# Fitting a minibinder to RsfS, one side chain at a time

A tryptophan on a beta strand is the landmark of this site on the ribosomal silencing factor RsfS, here from an unclassified member of the Planctomycetota. It shares the site with hydrophobic and acidic strand residues, charged loops and a helical stretch bearing aromatic rings. A 63-residue minibinder meets this surface mainly through its second and third helices and the loop between them.

Target sequence: MTPRQLALLAAEVCDEKKAKEIIVLDVRKITTISDYFIVCSTTNERQARAIAEGMRMRMKELGRREMGVEGIEDARWVLQDFGDIVLHIFHESQREFYDIEGLWADAKQVRWKKASKKS

Starting binder: MKVSAEELIKIAEELKEKNPEDEEAYDTLISMLKKNDFDKMSETTRQIFVIIISALAKKVEKQ

The two are predicted to dock like this:
């Protein structure tokens, strides 16, 4: 599974857990520290922890280890490092403070939502 | 990489003092840096903290 496919999987996990403002940023031309950032917003600590746990389980099924996780206890900003991708889970009250979209504005946003969801 | 957790915490505390309306968000950053051993974090994680704190410092200076 490519780093891009992993990023799309992360966005799907966020969506399954009803996160808001889900974006996927291609940072390969911006920095060497990772290939993709996935950013989402949550309304409570339980939701943030469910996303993080769901992502950890999905990566474990793929034989990929969580390289690090920060902020899970307070769940205001959860940072999950999987190497090729980094997942950022923000409480919605703090999302605008970090302004990830502005900070990484030069990064391409990757379309992650499937077109078949027209209902 | 060459930046210490103590240095990042000091910067975040100074920014918090200048922006009391954002105290909770700065406290989140400071707590994350204090609760975990910064030297044991992945290189990726350490660089992300540096980038974000540097960007916040630049934003405050523009105010």
């Amino acid at each position: 599974m490519t780093p891009r496919q992993l990023a799309l999987l992360a966005a799907e996990v966020c969506d399954e857990k009803k996160a808001k403002e889900i974006i996927v940023l291609d940072v390969r031309k911006i920095t060497t520290i990772s290939d993709y950032f996935i950013v989402c917003s949550t309304t409570n600590e339980r939701q943030a922890r469910a996303i993080a746990e769901g992502m950890r389980m999905r990566m474990k099924e793929l034989g990929r280890r969580e390289m690090g996780v920060e902020g899970i206890e307070d769940a205001r900003w959860v940072l999950q490092d999987f190497g090729d991708i980094v997942l950022h889970i923000f409480h919605e009250s703090q999302r605008e403070f970090y302004d990830i979209e502005g900070l990484w504005a030069d990064a391409k946003q990757v379309r992650w939502k499937k077109a078949s969801k027209k209902s | 990489m060459k930046v210490s957790a103590e240095e990042l915490i000091k910067i975040a505390e100074e920014l918090k003092e200048k922006n009391p309306e954002d105290e909770e968000a700065y406290d989140t950053l400071i707590s994350m840096l204090k609760k975990n051993d910064f030297d044991k974090m992945s290189e990726t994680t350490r660089q992300i903290f540096v980038i974000i704190i540097s960007a916040l410092a630049k934003k405050v200076e523009k105010q």

Every structure and binding effect described here is a computed prediction, and none comes from an experiment.

Each variant is built on the incumbent, the best design so far, and compared with it. Replacements carry forward only when a variant becomes the new incumbent. A "position" always belongs to the binder, while names such as W77, the landmark tryptophan, belong to the target unless marked otherwise.

## Helix 2 beside W77 and F97

What does A to F at position 25 do?

Prediction: Computed binding goes down. The alanine, in helix 2, rests against Q94 and F97. Phenylalanine keeps F97 and reaches W77 but leaves Q94. Meanwhile binder T28 loses R76, binder L29 loses Y98 and binder I48 loses W77. The ring seems to win its place at its neighbours' expense.

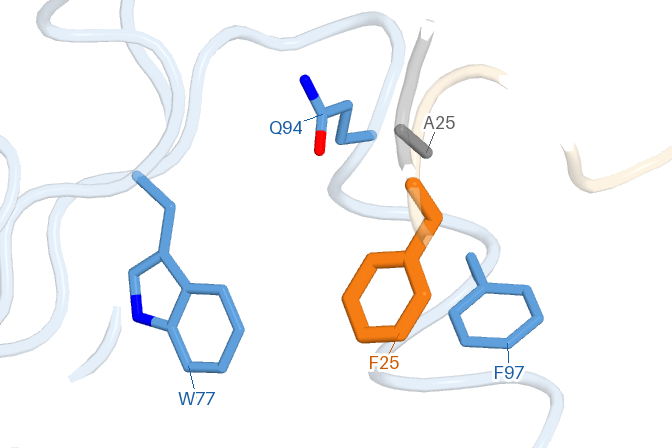
A to F at position 25, with the old side chain in gray, the new one in orange and target residues W77, Q94 and F97 in blue. These views use one predicted model apiece and draw its polar contacts as dashes; a bond that most other predictions lack is treated as absent in the text.

How does M to F at position 32 fare, further along the helix?

Prediction: This replacement is predicted to weaken binding. Methionine lies across E70, G71 and W77, whereas phenylalanine touches only G71 and W77. Binder N36 and T45 also stop nestling against E70, and binder A25 leaves Q94. A flexible chain may follow this surface better than a rigid ring.

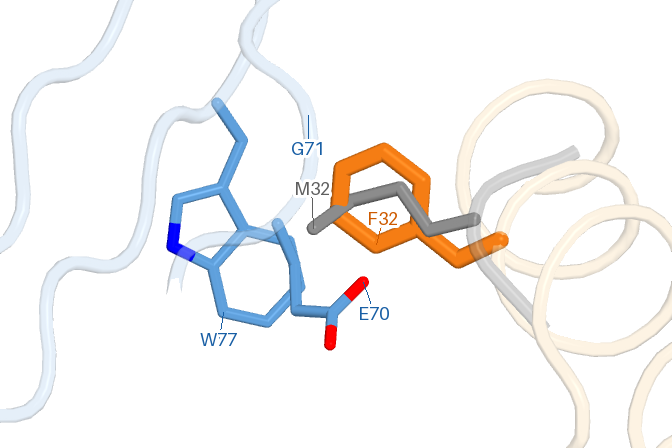
M to F at position 32, beside target E70, G71 and W77.

What if A to F at position 25 comes with M to I at position 32?

Prediction: The variant is predicted to bind more weakly. Phenylalanine again trades Q94 for W77, and the shorter, branched isoleucine keeps G71 and W77 but misses E70. Binder F49 picks up L79, while helix 2 sheds contacts with R76, F97 and Y98. Isoleucine's own share of the loss cannot be separated out.

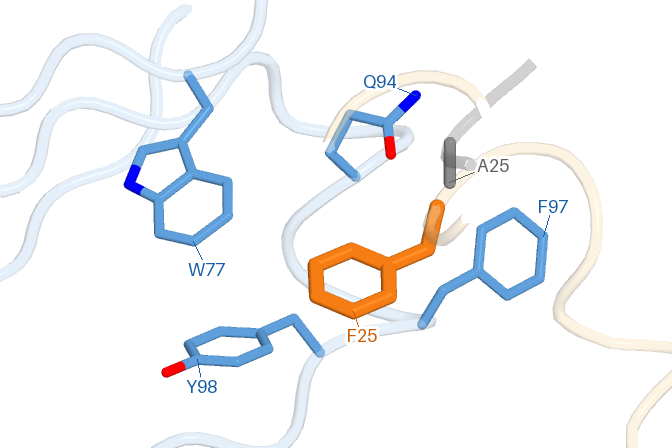
A to F at position 25, among target W77, Q94, F97 and Y98.

## Around I33, F97 and L103

Does Q to S at position 47 matter?

Prediction: Computed binding stays about the same. The glutamine, in helix 3, leans on I33 in a target loop, and the much shorter serine still touches it. Glutamine's length and amide group appear to add little against this hydrophobic partner.

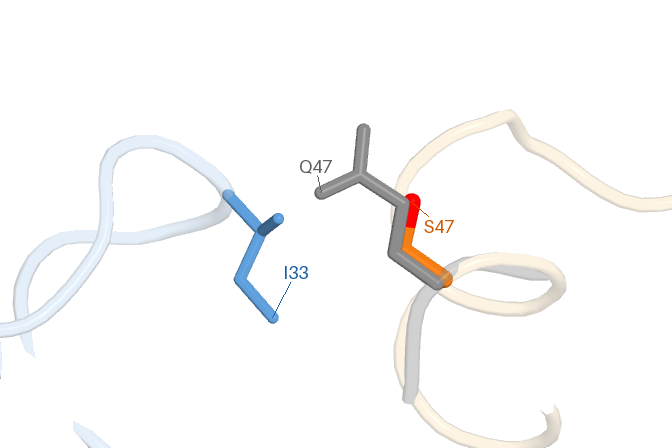
Q to S at position 47, next to target I33.

What about A to S at position 25?

Prediction: There is little change in computed binding. Serine sits against Q94 and F97 just as alanine does. Its small hydroxyl apparently fits, though it finds no new hydrogen bond to the target.

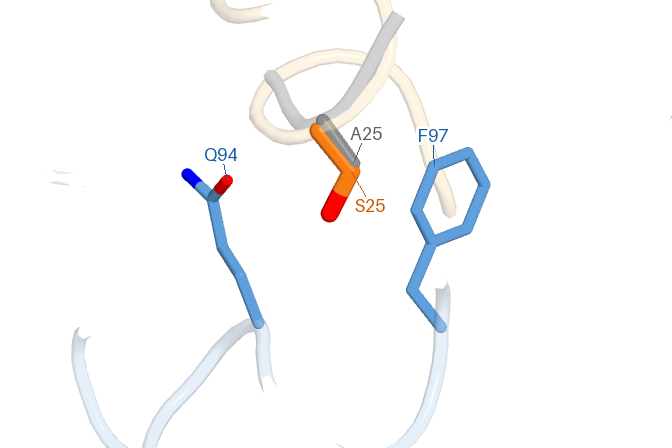
A to S at position 25, with target Q94 and F97.

What comes of pairing M to K at position 41 with I to L at position 51?

Prediction: The pair leaves computed binding roughly level. In the binder's connecting loop, lysine keeps methionine's contact with E70 and adds a salt bridge to it. However, binder N36 lets go of E70 and binder K35 loses its bridge to D74. In helix 3, leucine keeps W104 but gives up L103, which binder I52 now touches. Gains and losses may simply cancel.

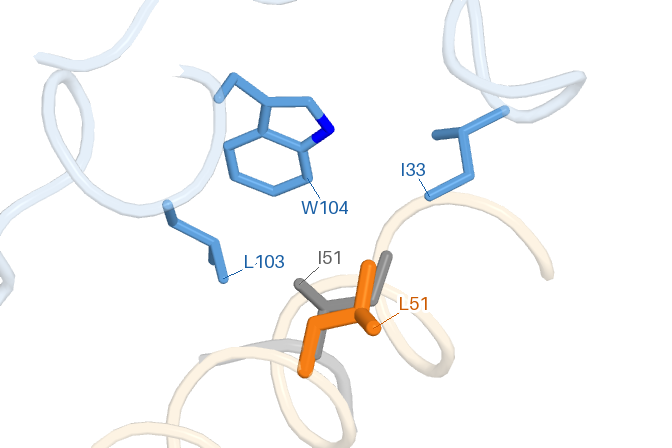
I to L at position 51, near target I33, L103 and W104.

How does the binder respond to L to M at position 29 plus I to V at position 52?

Prediction: It is predicted to bind about as tightly as the incumbent. Both original residues touch W77 and Y98. Methionine retains those partners and extends to F97, while the smaller valine leaves them for L103. The longer side chain may be covering for the shorter one.

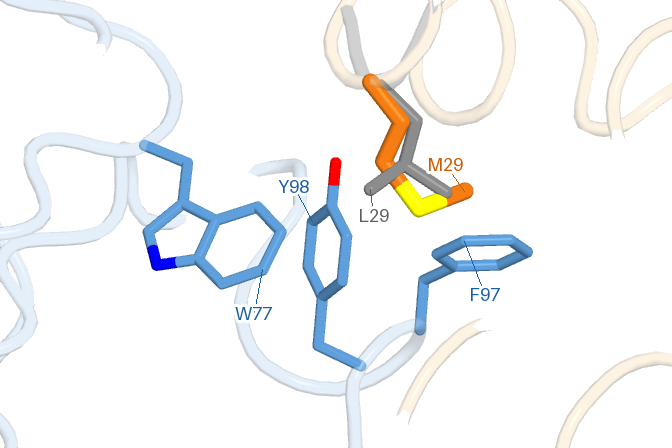
L to M at position 29, with target W77, F97 and Y98.

And Q to A at position 47?

Prediction: Computed binding hardly moves. Alanine only grazes I33, where glutamine rests against it. Together with the serine variant, this suggests that the side chain here contributes little.

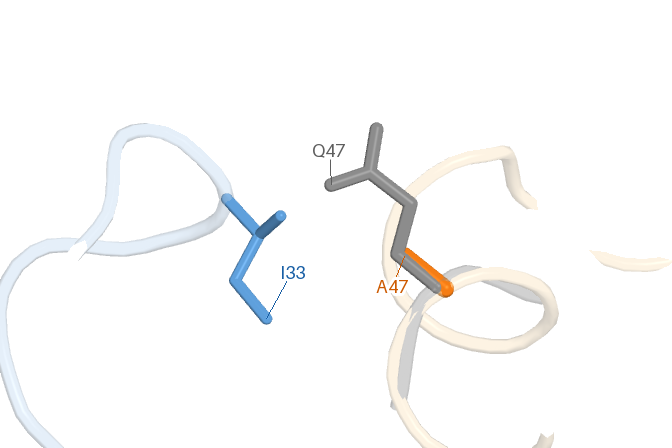
Q to A at position 47, beside target I33.

## The binder's N terminus and the middle of helix 3

What happens with M to S at position 1?

Prediction: Computed binding goes up, and this variant becomes the incumbent. Neither methionine nor serine makes lasting contact with the target from this end of the chain, so the contacts do not explain the gain.

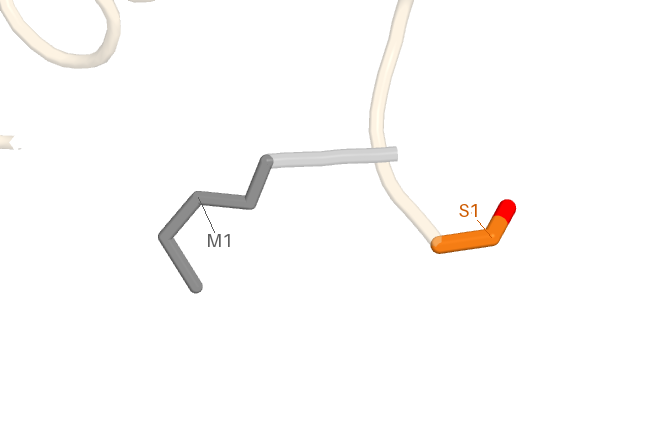
M to S at position 1, with the old binder laid onto the new pose and no target residue near enough to draw.

What is the effect of I to Q at position 48?

Prediction: The replacement is predicted to weaken binding. Isoleucine reaches from helix 3 into a largely hydrophobic patch formed by I33, F37, W77, L79, V86 and H88. Glutamine hydrogen-bonds to H88 and touches W104, but loses I33, W77 and V86. Binder Q47 also gains a hydrogen bond to T31. These bonds probably cannot repay the lost packing and the cost of taking an amide out of water.

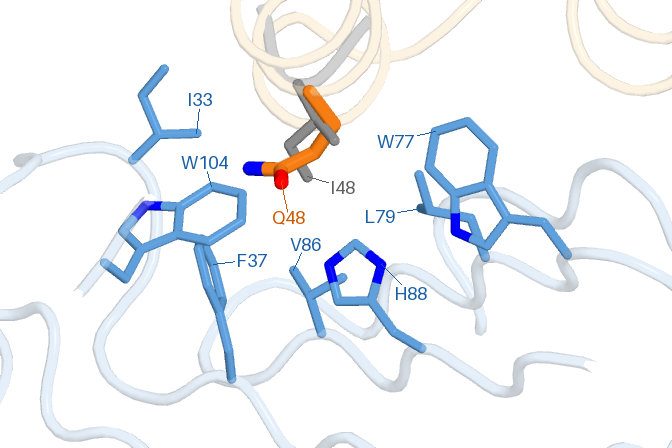
I to Q at position 48, among target I33, F37, W77, L79, V86, H88 and W104.

## Helix 2, from Q94 to the acidic loop

With serine now at position 1, what does A to F at position 25 do?

Prediction: Computed binding goes down sharply. In this incumbent, alanine touches Q94 and F97, and its backbone hydrogen-bonds to Y98. Phenylalanine exchanges all of that for W77. Although binder I51 gains I33, binder T28 loses R76, and binder T44 loses both its packing and its hydrogen bond with I33. Such distant changes suggest that the ring shifts how the binder sits.

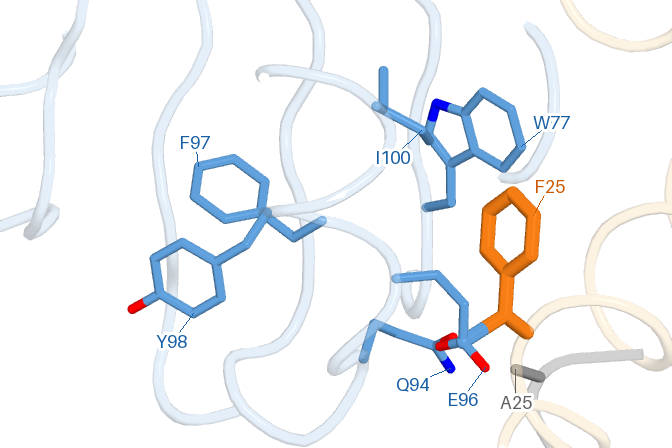
A to F at position 25, with target W77, Q94, E96, F97, Y98 and I100.

How does A to H at position 25 compare with the incumbent?

Prediction: Computed binding is essentially unchanged. Histidine preserves alanine's contacts and adds a hydrogen bond to Q94, though binder L29 and I48 lose W77. Size alone therefore seems not to be phenylalanine's problem: a polar ring that stays with Q94 is tolerated.

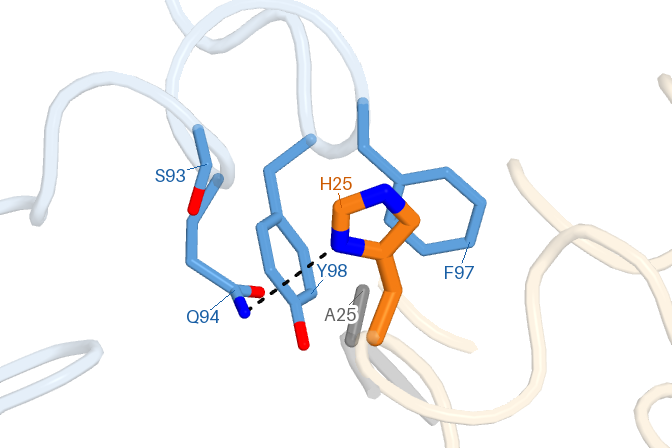
A to H at position 25, near target S93, Q94, F97 and Y98.

What does M to F at position 32 do on this incumbent?

Prediction: The variant is predicted to bind far more weakly. This time phenylalanine keeps all of methionine's partners, E70, G71 and W77, so its own hold on E70 cannot explain both results. On both occasions binder A25 loses Q94 and binder T45 loses E70, and here binder L29 also loses W77. Disturbance of the surrounding interface is the likelier cause.

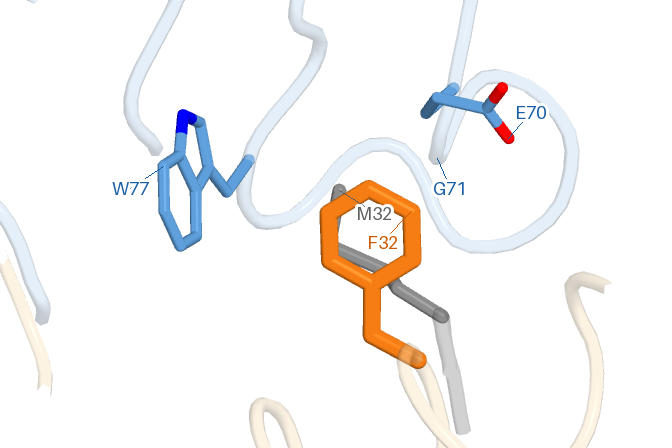
M to F at position 32, against target E70, G71 and W77.

Does K to R at position 35 make a difference?

Prediction: Computed binding holds steady. In the incumbent, this lysine at the end of helix 2 forms a salt bridge with D74. Arginine bridges to both E73 and D74 and lies against E73. Either positive side chain seems to satisfy this acidic loop.

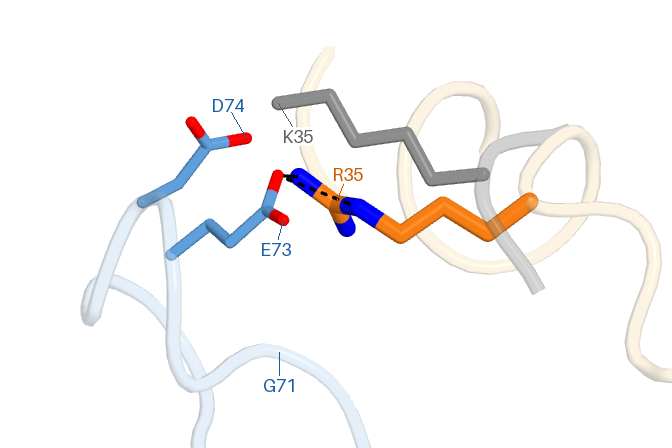
K to R at position 35, with target G71, E73 and D74.

## The strands carrying E70 and L79

What follows from M to R at position 41 together with T to M at position 45?

Prediction: Together they are predicted to weaken binding. Arginine keeps the contact with E70 and adds a salt bridge. At position 45, in helix 3, threonine touches E70 and L79, and methionine also spreads over G68, V69, Q80 and D81. These richer contacts do not account for the decline, and neither replacement can be blamed alone.

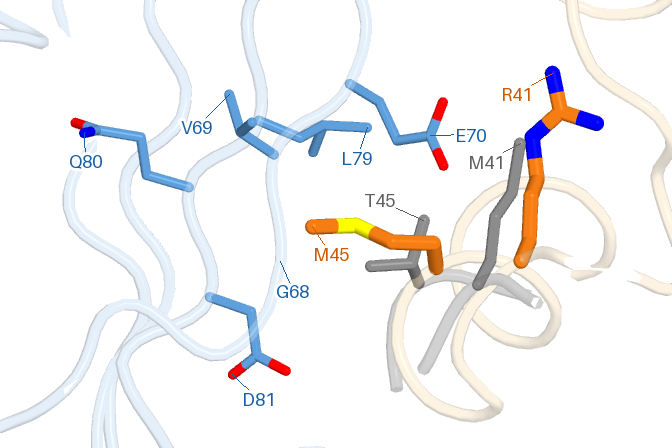
T to M at position 45 and M to R at position 41, with target G68, V69, E70, L79, Q80 and D81.

What about T to I at position 45?

Prediction: This variant is predicted to bind more tightly and becomes the incumbent. Isoleucine keeps E70 and L79 and adds G68, V69 and D81, while binder M32 slips off G71. Like threonine it branches close to the backbone, but it has hydrocarbon in place of the hydroxyl. That plausibly gives a snugger, less polar fit against the strands.

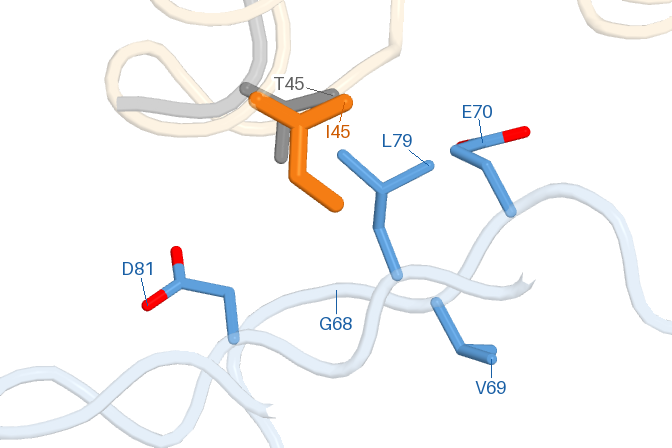
T to I at position 45, beside target G68, V69, E70, L79 and D81.

How do N to S at position 36 and I to V at position 52 fare together?

Prediction: The combination is predicted to strengthen binding, and both replacements join the incumbent. In the connecting loop, serine hydrogen-bonds to E70, which asparagine only touches in the preceding design. Valine keeps isoleucine's partners, W77 and Y98. Binder M32 regains G71, and binder F49 gains E70 and L79. Smaller side chains may let their neighbours settle in, but neither replacement is tested alone.

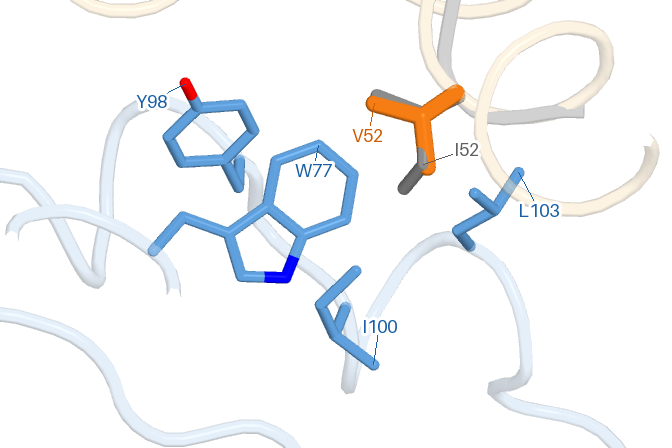
I to V at position 52, among target W77, Y98, I100 and L103.

## The loop leading into helix 2

What does the charge reversal E to K at position 21 do?

Prediction: Computed binding remains much the same. Neither side chain engages the target consistently, which may be why the charge matters so little. Binder L29 gains contact with Y98 without evident benefit.

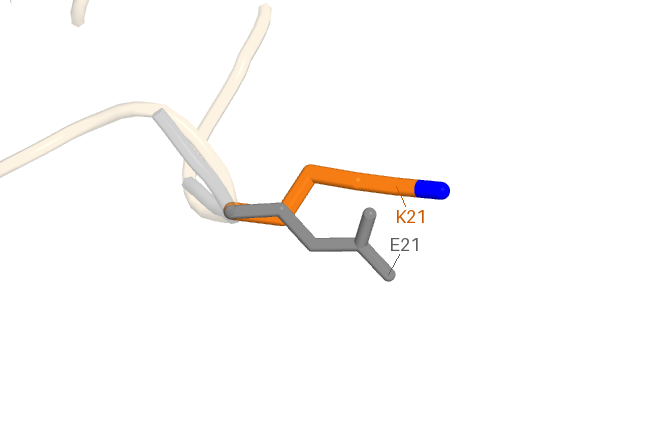
E to K at position 21, with no target residue close enough to show.

What happens when D to K at position 22 accompanies M to I at position 32?

Prediction: Computed binding goes down. Lysine touches F97 as aspartate does, while isoleucine again misses E70, and binder L29 loses W77. New contacts appear from binder E24 to R76, binder A25 to Y98 and binder T28 to Q94, but apparently do not compensate. Losing methionine fits the earlier declines, although the lysine may also contribute.

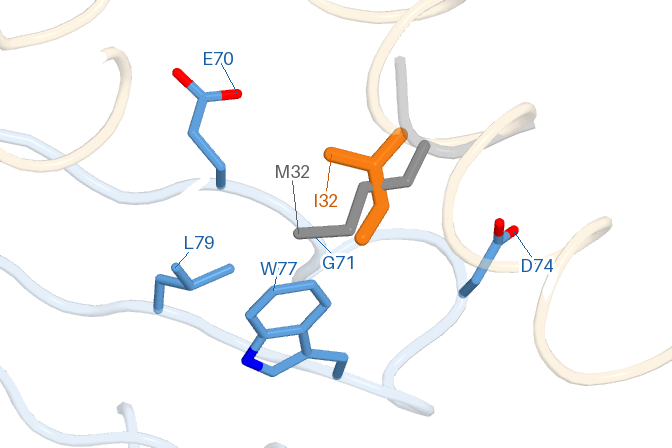
M to I at position 32, with target E70, G71, D74, W77 and L79.

## The whole interface

The best design carries M to S at position 1, N to S at position 36, T to I at position 45 and I to V at position 52. It is predicted to bind far more tightly than the starting binder, and its interface is modelled with confidence.

Final binder: SKVSAEELIKIAEELKEKNPEDEEAYDTLISMLKKSDFDKMSETIRQIFVIVISALAKKVEKQ

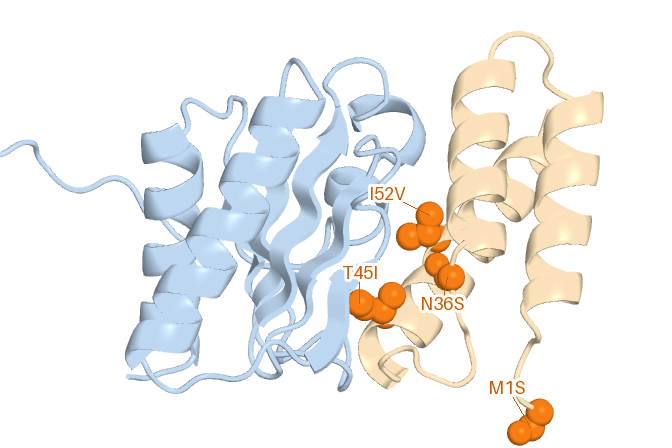
The final complex, with the target in pale blue, the binder in pale orange and the side chains that differ from the start as orange spheres.

So what does RsfS want from a binder? The predictions favor a hydrophobic centre: isoleucine at position 48 in the patch around W77 and L79, isoleucine at position 45 against the strands, and flexible methionine at position 32 across E70, G71 and W77. Binder L29, F49 and V52 complete the cover over W77, with the valine favored in combination with a serine at position 36 that hydrogen-bonds to E70.

Around that centre, the predictions accept alanine, serine or histidine at position 25, all of which stay with Q94 and F97. Lysine or arginine serves at position 35, facing E73 and D74, and positions 21 and 47 tolerate the replacements tried.

They disfavor phenylalanine at position 25 or 32, glutamine at position 48, both combinations containing isoleucine at position 32, and arginine at position 41 paired with methionine at position 45. Extra salt bridges and hydrogen bonds do not reliably raise computed binding here. The predictions lean toward side chains that fit their own patch while leaving their neighbours in place.